User: The target is cyclic pyranopterin monophosphate synthase.

Target sequence: MEGAMTEPGKEMTHLDARGRLRMVDVSGKERTAREARAEATVEVSPETLTRISEGTIAKGNVYEAARIAGIMAAKRTWELIPLCHPLQVTGVEIEFSADPARNEIRILSRVKTLDRTGVEMEALVAAAHAGLTIYDMCKAVDRGIVIRDIRLLYKSGGKSGTFERA

Starting binder: SEEEKFIRFQESLAQELLNLLIELGGIMPLKEIPMLALYKAAKEYDYVVYLDENGKPNVRPVDDQ

The predicted pose of the binder on its target:
């Protein structure tokens, strides 16, 4: 039974009760468990998808290299994204799903922290960089690779509550 | 809502960063690519990029003050 309700009384952190904008002071905030999940889609040729599944891409195991790159990117997002501050990433999971009928690889990222800020950018960057690694490893044999639909699927924790993409 | 707009801005930032790394990696200095991505995503979603009191980039809505 899935029946998540937005908690009554939750407000956007940068608006007061009269809708006026204010800056949020986080100095008094508690560290809480926070999670985000993101996706990216990689379009590949049928031949490329076959080579990935058979392990015949010259640069090595594509999914494993992409998983490692995505995990590293999540942990280093504060170095890559000017808006981000260092935070303690406590978990990163990257999954790949090949769809031969559509010649697509779906990338799913899941990032967790115990901190005062969320991990939305970390999840997005993880999915994006896993996709970039697939692109880089396969571009010699597939010049048409496209990475698209980098999207946030889910976030939880913090005052703003839960977001979930339908 | 403003929360959904900010999420779309974050998605755009990740996509722009990726696109620019593919297109301009090796041509433009790597430290400049994240800032270019930030300006492009902020413009698309009506955010203003500014430097906070520590000299770190941040964003706020265009209509804010």
């Amino acid at each position: 039974m899935e029946g998540a309700m937005t908690e009554p009384g939750k407000e956007m952190t940068h608006l007061d009760a009269r809708g006026r904008l204010r800056m949020v002071d986080v100095s008094g905030k508690e560290r809480t468990a926070r999670e985000a999940r993101a996706e990216a889609t990689v379009e590949v040729s049928p031949e490329t998808l076959t080579r990935i599944s058979e392990g015949t891409i010259a640069k090595g195991n594509v999914y494993e290299a992409a998983r490692i790159a995505g995990i590293m990117a999540a942990k280093r997002t504060w170095e890559l994204i000017p808006l981000c501050h260092p935070l303690q990433v406590t978990g990163v999971e990257i999954e790949f799903s090949a769809d031969p009928a559509r010649n697509e690889i779906r990338i799913l990222s899941r990032v967790k922290t115990l901190d005062r800020t969320g991990v939305e950018m970390e999840a997005l960057v993880a999915a994006a960089h896993a996709g970039l690694t697939i692109y880089d490893m396969c571009k010699a044999v597939d010049r048409g690779i496209v990475i698209r639909d980098i999207r946030l699927l889910y976030k939880s924790g913090g005052k703003s509550g839960t977001f979930e993409r339908a | 809502s403003e929360e959904e707009k900010f999420i779309r801005f974050q998605e755009s930032l990740a996509q722009e960063l990726l696109n620019l790394l593919i297109e301009l990696g090796g041509i433009m200095p790597l430290k400049e690519i994240p800032m270019l991505a930030l300006y492009k995503a902020a413009k698309e979603y009506d955010y203003v990029v500014y430097l906070d009191e520590n000299g770190k980039p941040n964003v706020r809505p265009v209509d804010d003050q």

All structures and binding outcomes here are a computer model's predictions, not measurements.

What does N to D at binder position 58 do?

Expert: Predicted affinity holds level, so the starting binder remains the working design. On strand 2, N58 grazes target L83, while D58 meets target A4 and hydrogen-bonds to the M5 backbone. Other contacts appear near the target's N-terminus, but binder E3 loses its salt bridge to target K155.

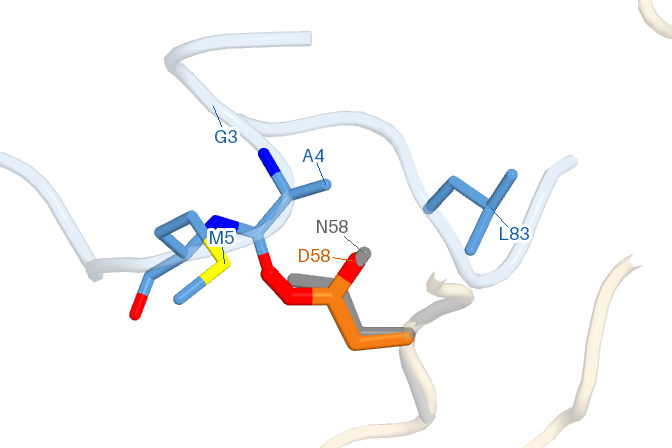
N to D at position 58 near target A4, M5 and L83, with the old binder overlaid: old side chain gray, new orange, target blue. Each close-up shows one of several predicted models, with close polar atoms joined by dashes; a bond that most other predictions lack is treated as absent in the text.

User: And A to F at position 14?

Expert: This is expected to hurt, so A14 stays. On helix 1, alanine rests against target L124. Phenylalanine also reaches I81, M121, V125, A128 and I150, but binder E11 loses target L124 and binder L13 loses target I81. The ring probably crowds a snug site.

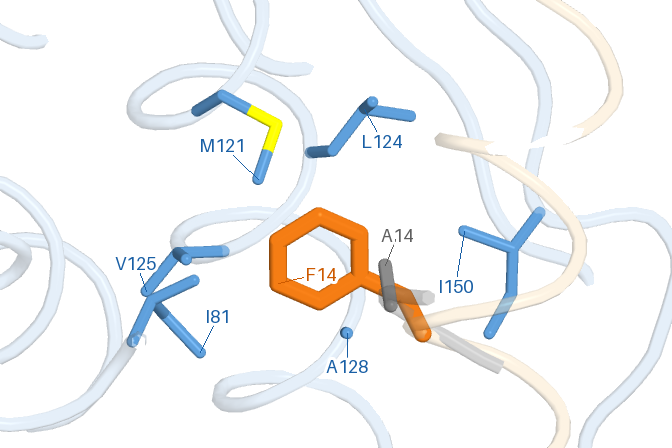
A to F at position 14 among target I81, M121 and L124.

User: What about L to S at position 21?

Expert: Predicted affinity falls, and L21 is retained. This helix 1 leucine skims target H129 and L132. Serine contacts L132, but binder I22 loses that residue and binder Q15 loses its hydrogen bond to target I147. A small polar group may suit this greasy patch poorly.

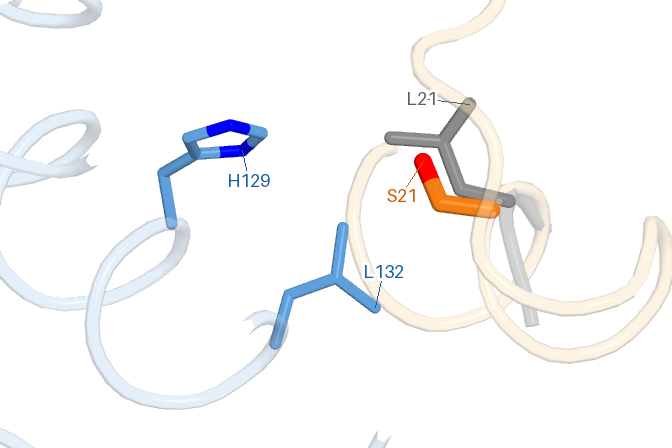
L to S at position 21 beside target H129 and L132.

User: D to N at position 64?

Expert: The predicted effect is neutral, and the mutant is set aside. Neither loop residue holds a target contact, which may be why the charge matters little.

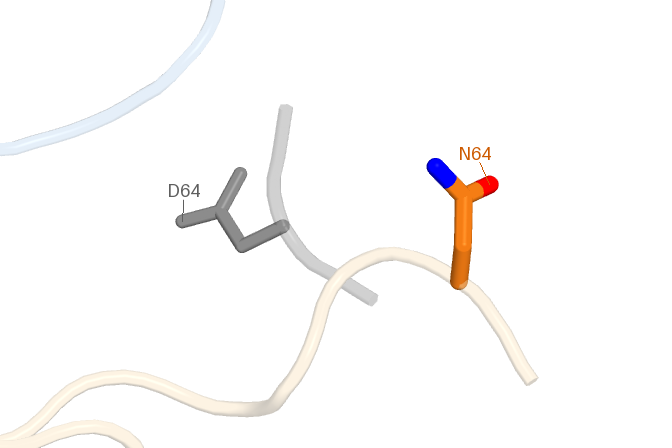
D to N at position 64, with the old binder overlaid.

User: Suppose we combine I to W at position 7, E to Q at position 11 and A to M at position 14?

Expert: Predicted affinity falls sharply, and none is kept. In the working design's helix 1, I7 lies against target L152 and F163, E11 forms a salt bridge with target R165, and A14 fits against target L124. Added bulk and lost charge could spoil this, but the mutant cannot be placed reliably and no single cause is isolated.

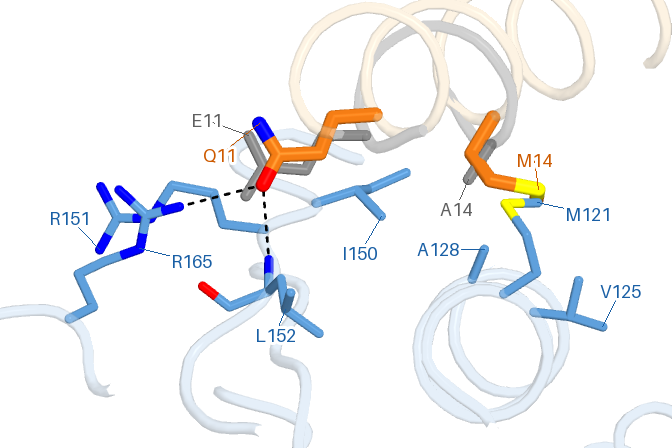
E to Q at position 11 and A to M at position 14 near target M121, L152 and R165.

User: How does E to N at position 16 fare?

Expert: It is expected to help, and it enters the working design. A negative charge leaves helix 1, but neither residue steadily touches the target, so the contacts do not explain the gain.

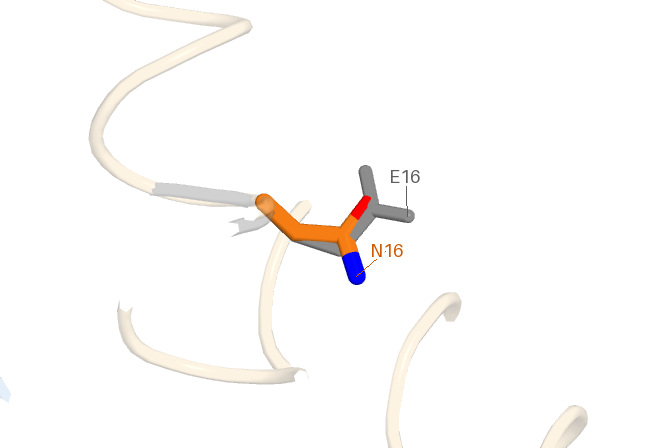
E to N at binder position 16.

User: R to H at position 8?

Expert: Predicted binding is much the same, so R8 stays. Histidine removes a like-charge pairing between helix 1 and target R165, and binder F6 and Y47 gain contacts. Binder K56 loses target H85, possibly offsetting this.

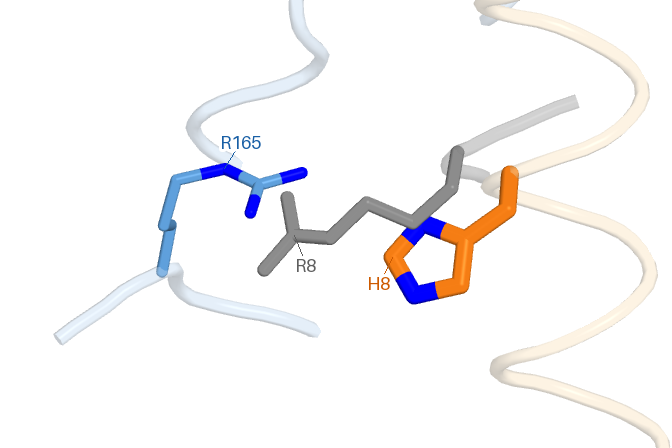
R to H at position 8 near target R165.

User: P to F at position 57?

Expert: The predicted effect is negligible, and proline remains. Both residues sit on strand 2 against target P82. Binder Q15 and L21 gain contacts, while binder K56 loses its hydrogen bond to the P82 backbone.

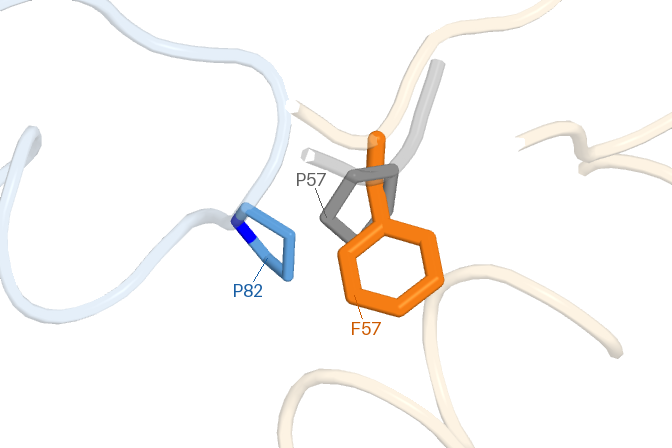
P to F at position 57 beside target P82.

User: What about L to D at position 17, P to E at position 34 and P to I at position 57?

Expert: The predicted effect is strongly negative, and the mutant is dropped. Binder L17 brushes target L80, I81 and H129, and both prolines touch target P82. New acids may be costly beside this largely nonpolar surface, though the mutant's pose is too uncertain to tell.

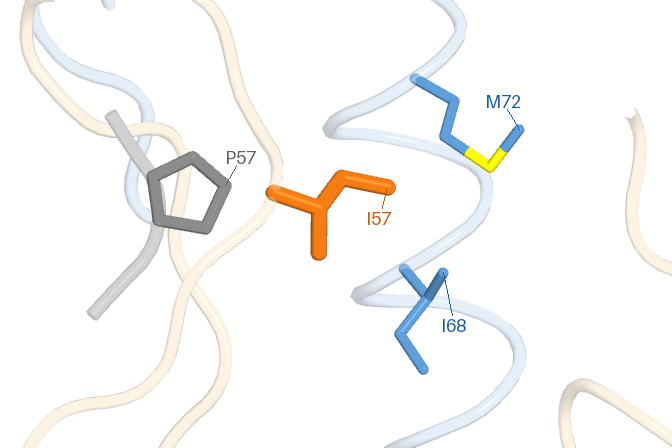
P to I at position 57 with target I68 and M72, the old binder overlaid.

User: L to F at position 13?

Expert: Predicted affinity hardly moves, so leucine stays. Either helix 1 side chain covers target I81 and M121. Contacts appear elsewhere, but binder F9, P34 and M35 lose theirs with the target's P82 and L83 loop.

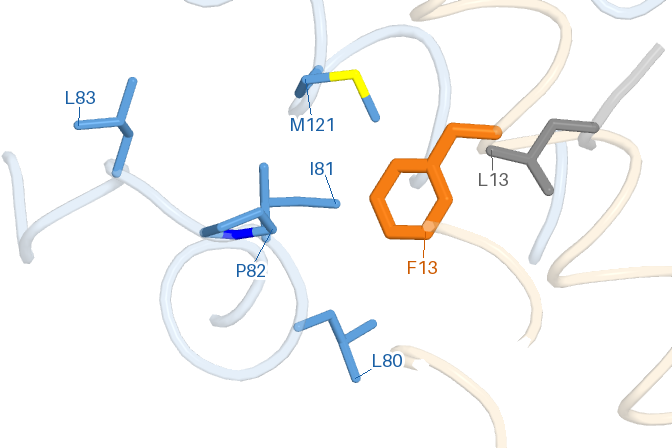
L to F at position 13 near target I81 and M121.

User: P to N at position 34?

Expert: Predicted affinity rises greatly, making this the working design. On helix 2, proline touches target P82. Asparagine keeps that contact, adds target L80 and hydrogen-bonds to the E79 backbone, while binder L21 settles against target L132. Unlike proline, asparagine can donate hydrogen bonds, which may help alongside the broader packing.

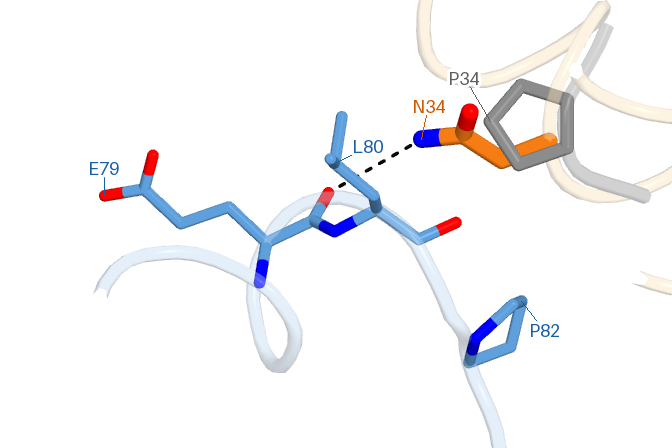
P to N at position 34 beside target E79, L80 and P82.

User: L to V at position 18?

Expert: No real change is predicted, and the mutation is not adopted. On helix 1, valine keeps target A128 and I147 but loses L132. Binder N34's bond to target E79 also disappears, suggesting that bond alone does not explain asparagine's benefit.

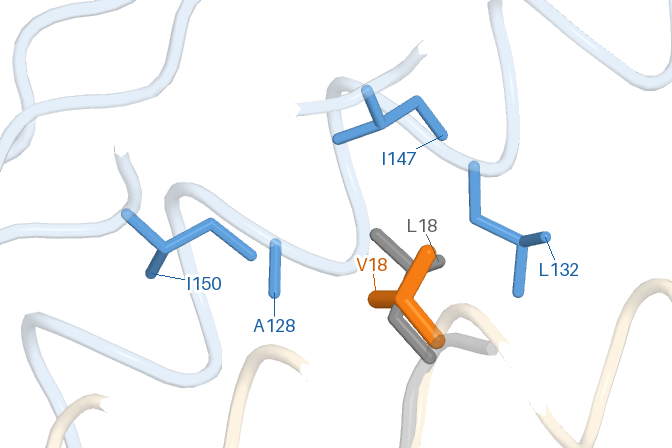
L to V at position 18 near target A128, L132 and I147.

User: How about F to Q at position 9, E to Q at position 11 and L to Y at position 13?

Expert: Together they are expected to hurt badly, and all are discarded. In helix 1, F9 covers target L83, E11 pairs with target R165, and L13 meets target I81 and M121. Added polarity at the oily sites and the lost charge are plausible causes, but no dependable pose emerges.

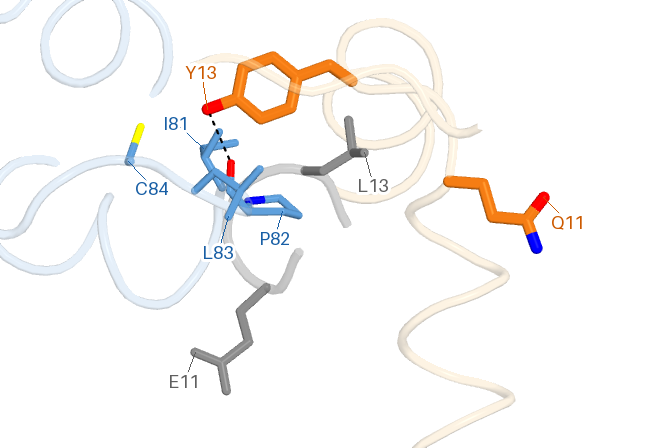
L to Y at position 13 and E to Q at position 11 with target I81 to C84, the old binder overlaid.

User: E to Q at position 53?

Expert: Predicted affinity is essentially unchanged, so E53 remains. This loop position has no lasting target contact as either acid or amide.

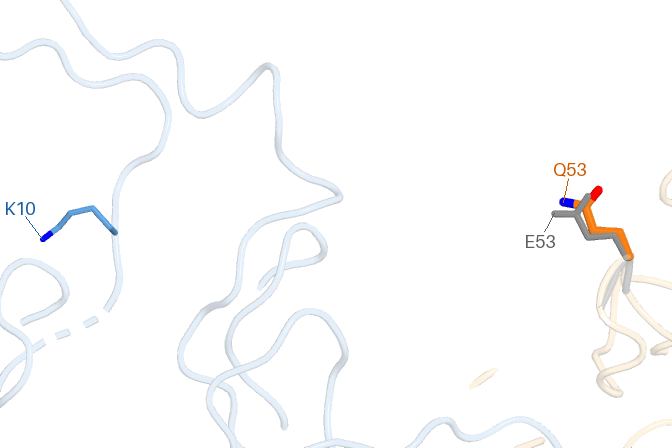
E to Q at position 53 near target K10.

User: V to I at position 59?

Expert: It is expected neither to help nor to hurt, and valine stays. Both strand 2 residues lean on target L83, so the extra carbon seems to add little.

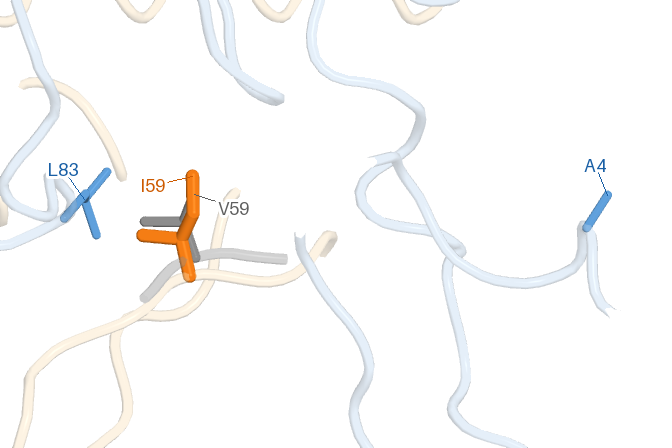
V to I at position 59 near target A4 and L83.

User: And L to A at position 18, N to R at position 34 and V to K at position 62?

Expert: The predicted effect is slightly positive, and all three join the working design. Alanine trades leucine's packing against target A128, L132 and I147 for glancing contacts. Arginine preserves asparagine's contacts with target E79, L80 and P82, and loop position 62 still has no steady partner. These contacts do not explain the gain or single out a mutation.

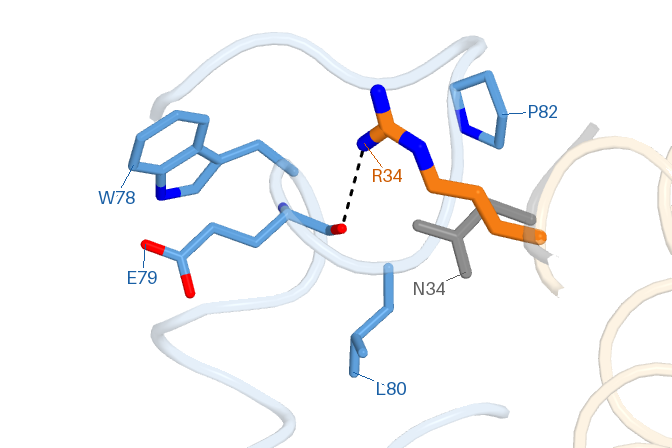
N to R at position 34 beside target E79, L80 and P82.

User: What about L to S at position 17, R to M at position 34 and L to D at position 38?

Expert: Predicted affinity falls steeply, so the working design stands. Serine loses leucine's light contacts, and methionine keeps target L80 and P82 but loses the E79 hydrogen bond. On helix 2, aspartate replaces leucine against target P82 and L83, where a charge is probably unwelcome. Binder L13, L30 and K56 also lose contacts with that loop. Each mutation's share is unknown.

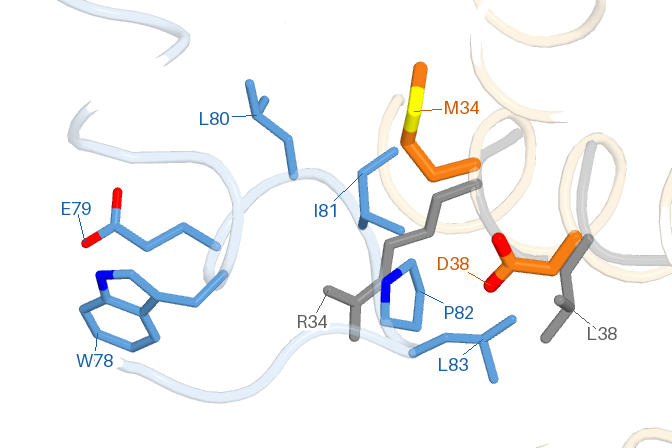
R to M at position 34 and L to D at position 38 along target W78 to L83.

User: Which design comes out best, and what does this target want?

Expert: The best carries E to N at position 16, L to A at position 18, P to R at position 34 and V to K at position 62. Its predicted binding is far better than the starting binder's, with a confidently modelled interface.

Its sequence: SEEEKFIRFQESLAQNLANLLIELGGIMPLKEIRMLALYKAAKEYDYVVYLDENGKPNVRPKDDQ

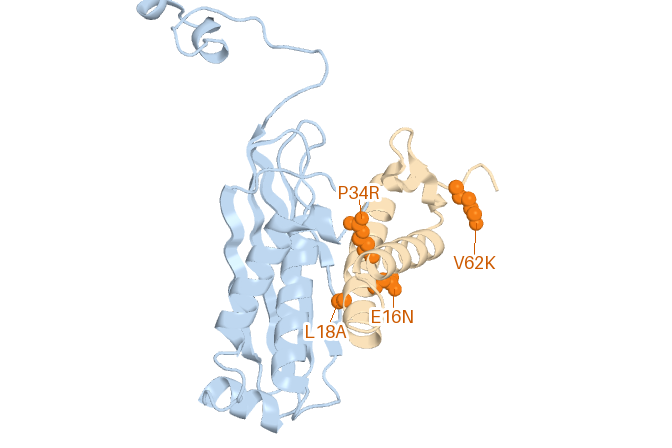
The final complex, target pale blue and binder pale orange, with mutated side chains as orange spheres.

The predictions favor a hydrophobic face on binder helix 1: I7 against target L152 and F163, F9 against L83, L13 against I81 and M121, and L21 and I22 against L132. Binder position 14 does best small. Binder E11 supplies an acid for target R165, and binder Q15 a hydrogen bond to the target's I147 backbone.

Around target P82 and L83, the favored designs keep nonpolar binder residues at 35, 38, 57 and 59, with K56 bonding to the target backbone. The clearest predicted gain comes at position 34, from replacing proline with asparagine, which both packs and hydrogen-bonds; arginine makes the same contacts.

The predictions argue against bulk at 14 and serine at 21. More tentatively, since the evidence comes from combined mutations, they discourage neutralizing E11 or placing acids at 17, 34 or 38.